The target is MIP18 family-like domain-containing protein.

Target sequence: MQLKLTAKQIKTKLTEVMDPELNISIVDLGLVYEVKITKNKVHVIMTLTTIGCPLFATIEAQVKDKIKELGINEKDVTLELTFDPPWSMEKMSKKGRAMLGI

Starting antibody Fv, numbered sequentially along each chain: VH: EVQLQQSGPDLVKPGASVKISCKTSGYTEKIITFHWVKQSHGKSLEWIGGIVSIRGLTSYNQKFKDKATMTVDKSSSTGYMELRSLTSEDSAVYYCTRVKSSKEPGGRFNYWGQGTLVTVSS VL: DIQMTQTTSSLSASLGDRVTITCSASQGDDEDFNWYQQKPDGTVKLLIYYADKLQSGVPSRFSGSGSGTDYSLTISNLEPEDIATYYCQQSSSYIWTFGGGTKLEIK

The predicted pose of the binder on its target:
Amino acid sequence: MQLKLTAKQIKTKLTEVMDPELNISIVDLGLVYEVKITKNKVHVIMTLTTIGCPLFATIEAQVKDKIKELGINEKDVTLELTFDPPWSMEKMSKKGRAMLGI
Amino acid sequence: EVQLQQSGPDLVKPGASVKISCKTSGYTEKIITFHWVKQSHGKSLEWIGGIVSIRGLTSYNQKFKDKATMTVDKSSSTGYMELRSLTSEDSAVYYCTRVKSSKEPGGRFNYWGQGTLVTVSS
Amino acid sequence: DIQMTQTTSSLSASLGDRVTITCSASQGDDEDFNWYQQKPDGTVKLLIYYADKLQSGVPSRFSGSGSGTDYSLTISNLEPEDIATYYCQQSSSYIWTFGGGTKLEIK
């Protein structure tokens, strides 16, 4: 029987997904709003720092790759992009804010 | 050594706008972050906000969110702050500041520009 | 918001004196607390960070102390170039806030 993954374990793994311009994890940037696990499927609800950011495809690919490292098929991973609530710098971790000097 | 050179003083009429510049040099880090601070005559310093050179990410003191707009031109290493709908309460010296490096907590203002006096007159 | 209070708005002291400037915060105990010097020409520089750490290039006659909500800046052996206004500031909690300042004059 396969070990059951938790949303917390998945969110911890997502700290390895980096914004390629800022070199800060998407978790420290506050981009990951929620991780849901339903029957063998992972649903990641996330945002971007700006609407229409061209980096989303790159970030989506990295999210799926990192979750695949935990043994979950890429087809079972869904990303939902939302701007409600809109992202703001206040959603960043203290570590992320320090890396930007704000 | 990091240096910050601000634009010169402005005398402006009520209801107008003013745009202050802050050119930085001597900085070796890829990401340039500017902070802005207000000092009204004979009063203390107030943090207005900060802006990051990449994607123009901003953080504003809510008090100034409807008054100030910060921008940055990364190619010239210059930050800007526009103050709009000026009143006599906007008359002040405005400083740009920077933190030492991206490894330091925000809010430790290591480097200061010389200040820009804005005077709003009738 | 954390309010910063410097109850003394001005001080007069003689050359060579030891001067202490105090500051209190409405809350906080992580000691991310800074002191700035503003010269009469408007030039501002960081003197002390993290309550008691001396910024590079600042003379050793400046020192900081304190914890919790109560902090102080001490200038030993006061010199003519120390004519300035001194501001405390907290950087432990967003939004960053400053004290009202203490103007130091030399008799």

All structures and binding effects described here are computed, not measured.

## Heavy-chain 107, light-chain 91

What happens with valine in place of heavy-chain Gly107 and arginine in place of light-chain Ser91? Neither original residue, in CDR-H3 and CDR-L3 respectively, touches the target steadily.

Predicted binding is stronger, and this variant becomes the template, the best design so far, on which further replacements are made. The valine packs against target Arg97 and Gly101. The arginine hydrogen-bonds to target Ile102's backbone and lies against target Arg97 despite their like charges. Either replacement may help by filling unused space.

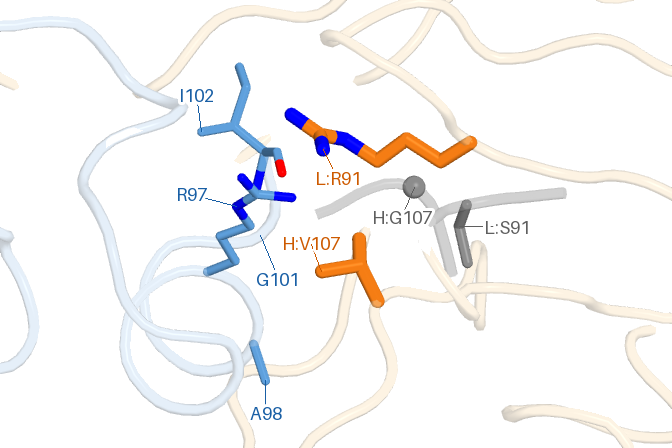
Valine replaces heavy-chain Gly107 and arginine light-chain Ser91 near target Arg97, Ala98, Gly101 and Ile102, with old side chains gray, new ones orange and target residues blue. Here and below, any dashes link polar atoms that lie close in one sampled model; the text counts only contacts that most of the models share.

## Heavy-chain 35 and 102, light-chain 50

What about glutamine in place of heavy-chain His35, methionine in place of heavy-chain Ser102 and tryptophan in place of light-chain Tyr50? His35 hydrogen-bonds to target Gly101's backbone, Ser102 makes backbone hydrogen bonds with target Ala98 and Met99, and Tyr50 grazes target Lys94.

The variant ranks far worse and is dropped. The bonds to target Gly101 and Ala98 disappear, and the tryptophan finds no steady partner. A looser hold on the target's C-terminal backbone is a plausible cause.

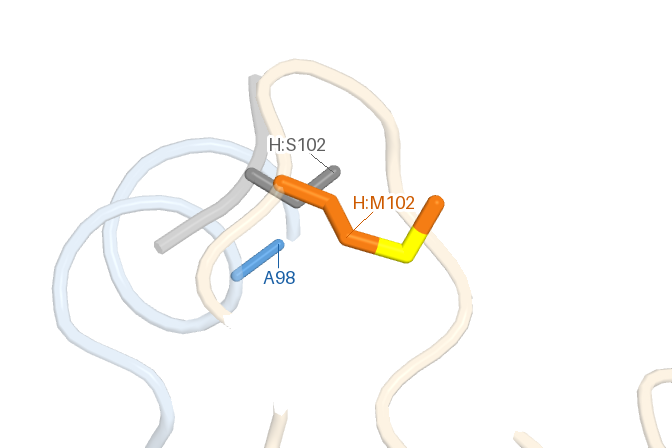
Methionine replaces heavy-chain Ser102 near target Ala98.

## Heavy-chain 58 and 105

Does tyrosine in place of heavy-chain Thr58, with arginine in place of heavy-chain Pro105, matter? Thr58 brushes target Met89, and Pro105 rests on target Lys94.

The ranking is about level, so the template stays. The tyrosine also only brushes Met89 and the arginine makes no lasting contact, suggesting both positions are peripheral.

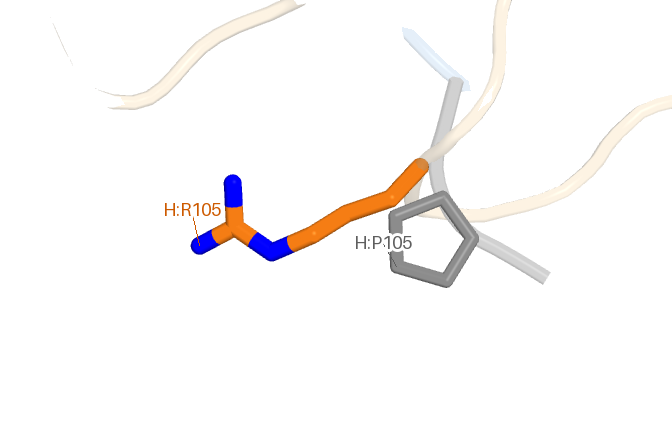
Arginine replaces heavy-chain Pro105, with no target residue close enough to draw.

## Heavy-chain 57 and 105, light-chain 93

How do phenylalanine in place of heavy-chain Leu57, aspartate in place of heavy-chain Pro105 and glycine in place of light-chain Ser93 fare? Leu57, in CDR-H2, lightly touches target Trp87, Met89, Leu100 and Ile102. Pro105 rests on target Lys94, while Ser93 has no steady partner.

The modelled interaction gets stronger, and all three enter the template. The phenylalanine packs against target Leu22, Thr49, Trp87, Met89 and Leu100; the aspartate and glycine contribute little direct contact. The larger ring probably fills this mostly hydrophobic patch better, though its effect is not isolated.

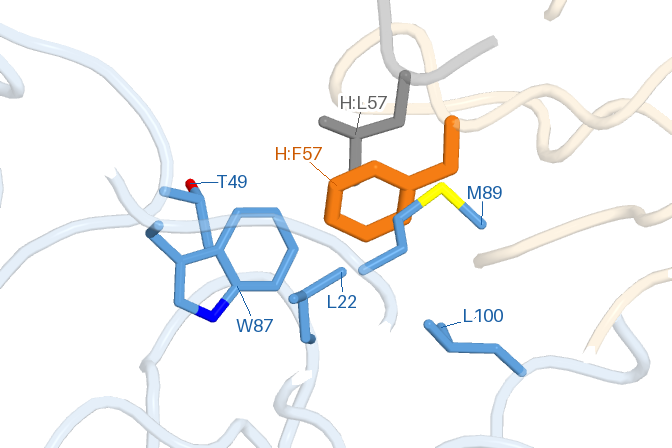
Phenylalanine replaces heavy-chain Leu57 among target Leu22, Thr49, Trp87, Met89 and Leu100.

## Light-chain 91 and 93

What follows from aspartate in place of both light-chain Arg91 and Gly93? Arg91 bonds to target Ile102's backbone, and both lie near target Arg97.

Predicted binding weakens, and the template is kept. Both aspartates merely skim Arg97, forming no salt bridge, and the Ile102 bond is gone. Opposite charge seems of little use without the reach to pair.

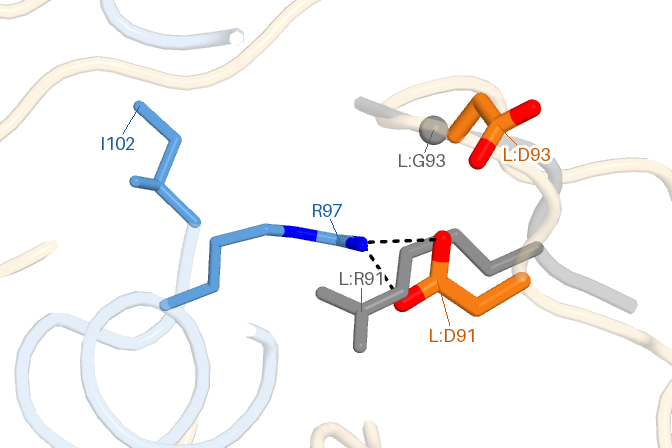
Aspartates replace light-chain Arg91 and Gly93 near target Arg97 and Ile102.

## Heavy-chain 55 and 59

What do proline in place of heavy-chain Arg55 and alanine in place of heavy-chain Ser59 do? Arg55 forms salt bridges with target Asp19 and Glu21, hydrogen-bonds to target Thr49 and packs on target Leu22. Ser59 grazes target Ile102.

This pair ranks far worse and is discarded. The proline loses all those contacts, while the alanine brushes target Met89. Leaving the acidic loop without its positive partner is the likeliest cost.

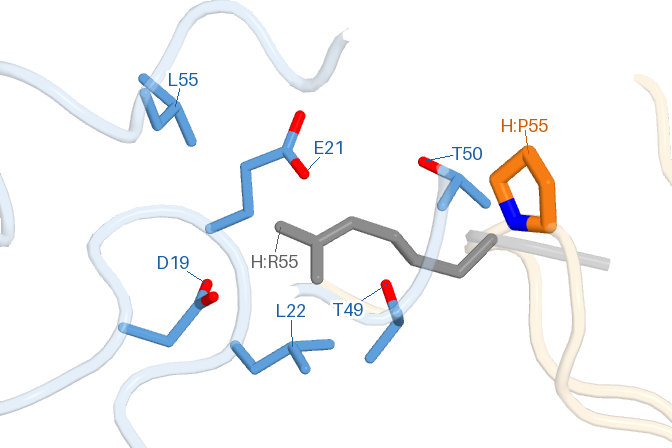
Proline replaces heavy-chain Arg55 near target Asp19, Glu21, Leu22 and Thr49.

## Heavy-chain 31 and 51

And proline in place of heavy-chain Ile31, with methionine in place of heavy-chain Ile51? Ile31 packs on target Leu22, and Ile51 just reaches target Ile102.

Predicted binding hardly moves, and neither is adopted. Each new residue keeps its predecessor's contact, so another nonpolar side chain apparently serves.

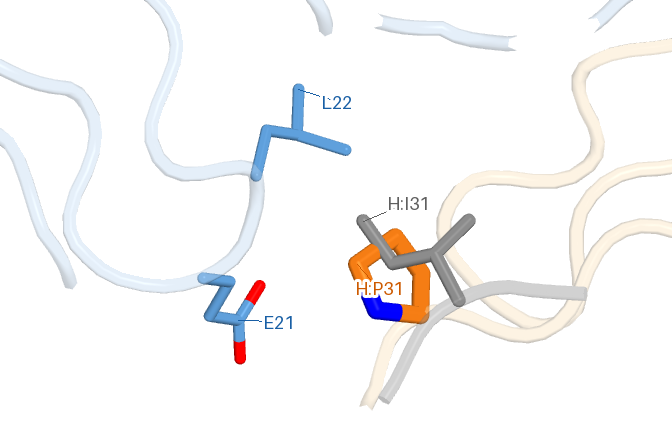
Proline replaces heavy-chain Ile31 beside target Glu21 and Leu22.

## Heavy-chain 57, light-chain 94

What comes of leucine in place of heavy-chain Phe57 and serine in place of light-chain Tyr94? Phe57 fills the hydrophobic patch. Tyr94 hydrogen-bonds to target Met89's backbone and packs against target Met89, Met92, Arg97 and Ile102.

The modelled interaction gets weaker, leaving the template unchanged. The leucine packs only on target Trp87, and the serine hydrogen-bonds to target Glu90. That bond probably cannot repay the packing lost from two rings.

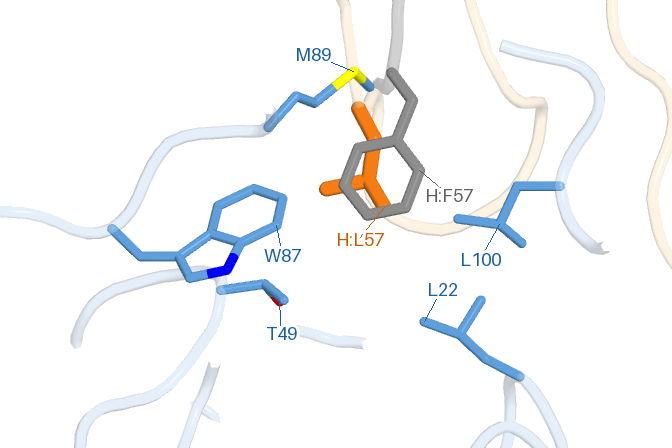
Leucine replaces heavy-chain Phe57 near target Leu22, Thr49, Trp87, Met89 and Leu100.

## Heavy-chain 31 and 57

What if lysine in place of heavy-chain Ile31 accompanies leucine in place of heavy-chain Phe57? Both originals touch target Leu22, Phe57 as part of its wider patch.

The variant ranks worse and is set aside. The lysine reaches target Leu100 and bonds to target Met99's backbone, while the leucine keeps only target Trp87. Neither now packs on Leu22, which may explain the decline.

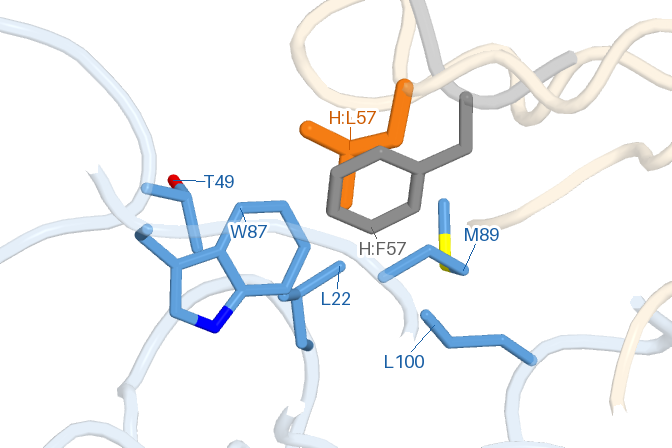
Leucine replaces heavy-chain Phe57 beside target Leu22, Trp87 and Met89.

## Heavy-chain 55 and 102

How does histidine in place of heavy-chain Arg55 do alongside isoleucine in place of heavy-chain Ser102? Arg55 pairs with target Asp19 and Glu21; Ser102 now only skims target Ala98.

Predicted binding is weaker, so the template stands. The histidine hydrogen-bonds to Glu21 and packs on target Leu22, but being shorter and mostly uncharged, it appears a poor substitute for the salt bridges. The isoleucine makes only glancing contacts.

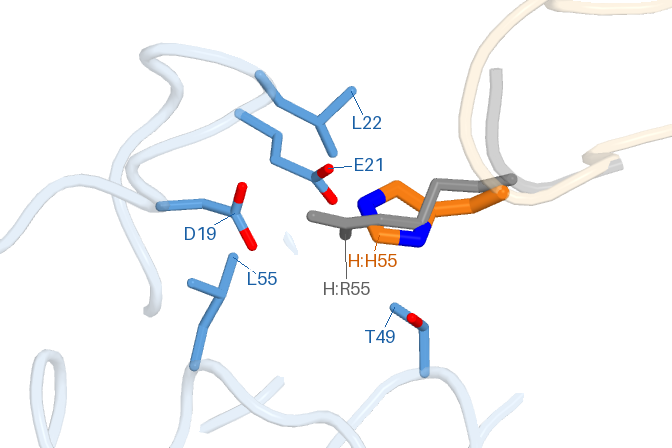
Histidine replaces heavy-chain Arg55 near target Asp19, Glu21, Leu22 and Thr49.

## Heavy-chain 55 and 103

What about histidine in place of heavy-chain Arg55 with tyrosine in place of heavy-chain Lys103? Arg55 holds the acidic loop, and Lys103 lies against the like-charged target Lys95.

This variant also ranks worse and is not kept. The tyrosine preserves the Lys95 packing without the repulsion, but the histidine again forms no salt bridges, pointing to arginine's loss as the shared cause.

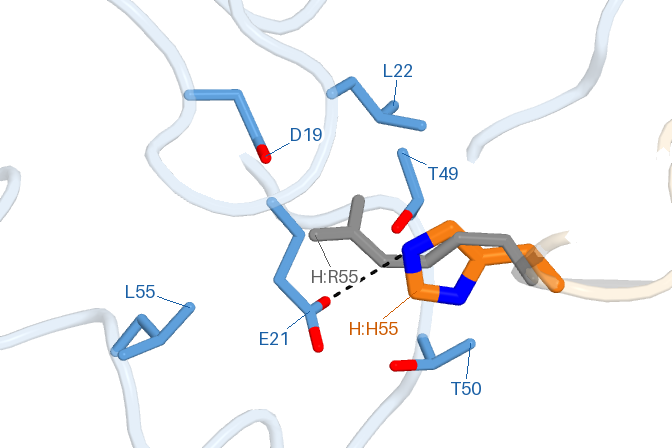
Histidine replaces heavy-chain Arg55 beside target Asp19, Glu21 and Thr49.

## Heavy-chain 57, light-chain 31

Where do leucine in place of heavy-chain Phe57 and valine in place of light-chain Glu31 lead? Phe57 covers the hydrophobic patch, and Glu31 forms a salt bridge with target Arg97.

The modelled interaction weakens, and the template remains. The leucine again packs only on target Trp87, and the valine grazes target Lys94 with no salt bridge. Either loss could matter, though every return to leucine has accompanied a decline.

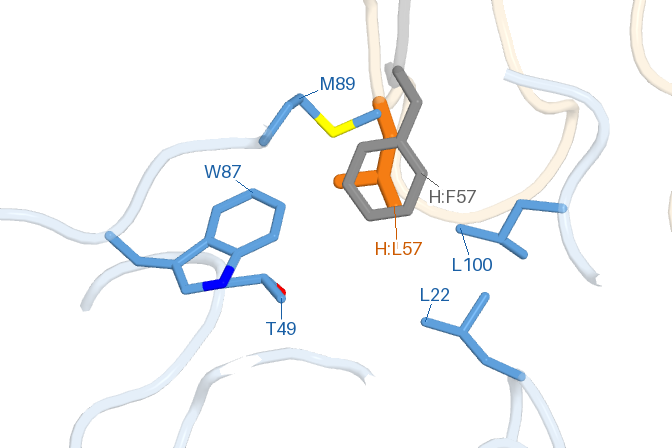
Leucine replaces heavy-chain Phe57 facing target Trp87, Met89 and Leu100.

## Heavy-chain 52 and 59, light-chain 93

What results from serine in place of heavy-chain Val52, asparagine in place of heavy-chain Ser59 and leucine in place of light-chain Gly93? Val52 packs on target Ile102, Ser59 brushes it, and Gly93 skims target Arg97.

Predicted binding is much weaker, and all three are dropped. The asparagine packs on Ile102, the serine scarcely reaches it, and the leucine has no steady contact. Light-chain Arg91 and Tyr94 lose their hydrogen bonds to the target backbone. Polar surroundings for Ile102, or a disturbed CDR-L3, could be responsible.

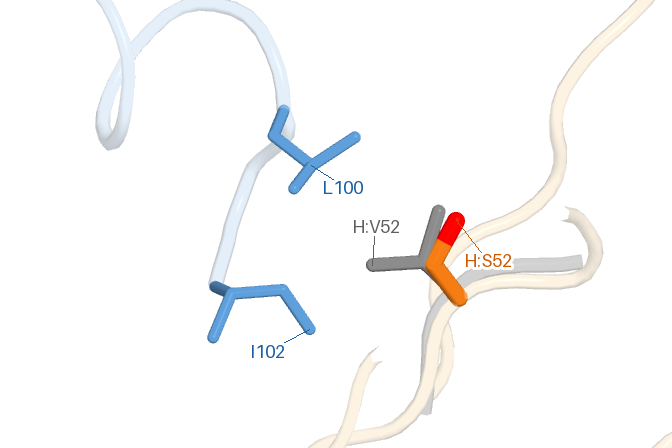
Serine replaces heavy-chain Val52 near target Leu100 and Ile102.

## Light-chain 30 and 94

Does glutamate in place of light-chain Asp30, with phenylalanine in place of light-chain Tyr94, change anything? Asp30 grazes target Lys94, while Tyr94 packs broadly and bonds to target Met89's backbone.

The ranking is essentially unchanged, as is the template. The glutamate still grazes Lys94. The phenylalanine keeps the packing and adds target Glu90, so the hydroxyl's bond seems dispensable.

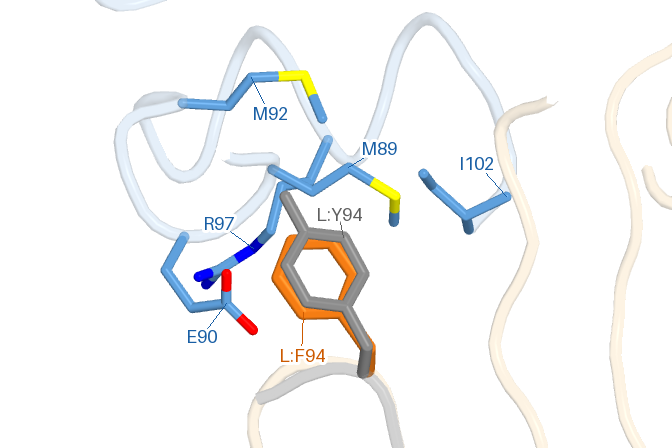
Phenylalanine replaces light-chain Tyr94 among target Met89, Glu90, Met92, Arg97 and Ile102.

## Heavy-chain 102, light-chain 91 and 94

What about glycine in place of heavy-chain Ser102, valine in place of light-chain Arg91 and histidine in place of light-chain Tyr94? Ser102 skims target Ala98, Arg91 bonds to target Ile102, and Tyr94 spans target Met89, Met92, Arg97 and Ile102.

The variant ranks about the same and is not adopted. The valine has no steady contact, and the histidine packs only on Arg97. New links, from the glycine to target Met99's backbone and from light-chain Asp32 to target Lys94, may compensate, but the contacts do not fully explain the tie.

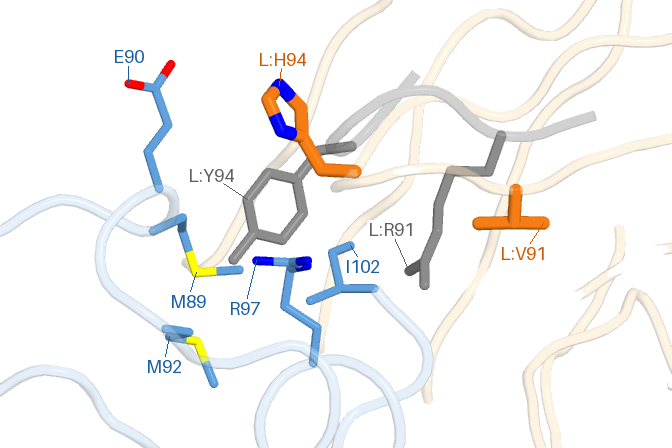
Histidine replaces light-chain Tyr94 and valine light-chain Arg91 near target Met89, Glu90, Met92, Arg97 and Ile102.

## What the target wants

The best design overall carries heavy-chain Phe57, Asp105 and Val107 with light-chain Arg91 and Gly93. It ranks far better than the start, and its predicted interface is moderately confident.

Final sequence: VH: EVQLQQSGPDLVKPGASVKISCKTSGYTEKIITFHWVKQSHGKSLEWIGGIVSIRGFTSYNQKFKDKATMTVDKSSSTGYMELRSLTSEDSAVYYCTRVKSSKEDGVRFNYWGQGTLVTVSS VL: DIQMTQTTSSLSASLGDRVTITCSASQGDDEDFNWYQQKPDGTVKLLIYYADKLQSGVPSRFSGSGSGTDYSLTISNLEPEDIATYYCQQRSGYIWTFGGGTKLEIK

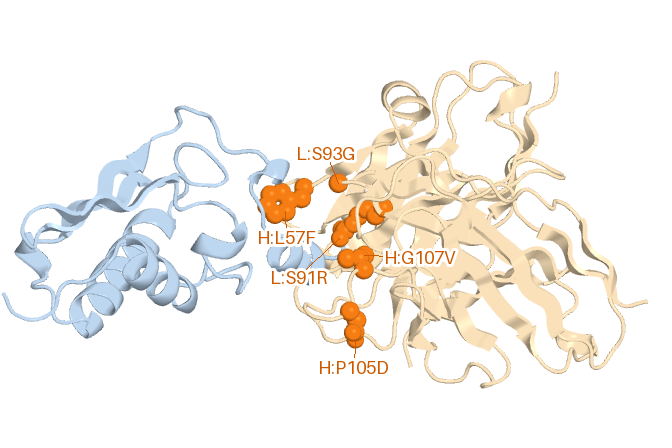
The final complex shows the target in pale blue and the binder in pale orange, with side chains that differ from the start as orange spheres.

Although no replacement appears alone, the predictions most consistently favor two CDR-H2 features: arginine at heavy-chain 55 for target Asp19 and Glu21, and phenylalanine at heavy-chain 57 for the hydrophobic patch around target Trp87.

More tentatively, they favor holding the target's C-terminus with heavy-chain His35 as a backbone hydrogen-bond partner and nonpolar valines at heavy-chain 52 and 107. Near target Arg97, they lean toward light-chain Glu31 and a ring at light-chain 94, while light-chain Arg91 appears replaceable.

They disfavor giving up the heavy-chain Arg55 salt bridges, shrinking heavy-chain Phe57, and placing aspartates together at light-chain 91 and 93, where they fail to pair with the target.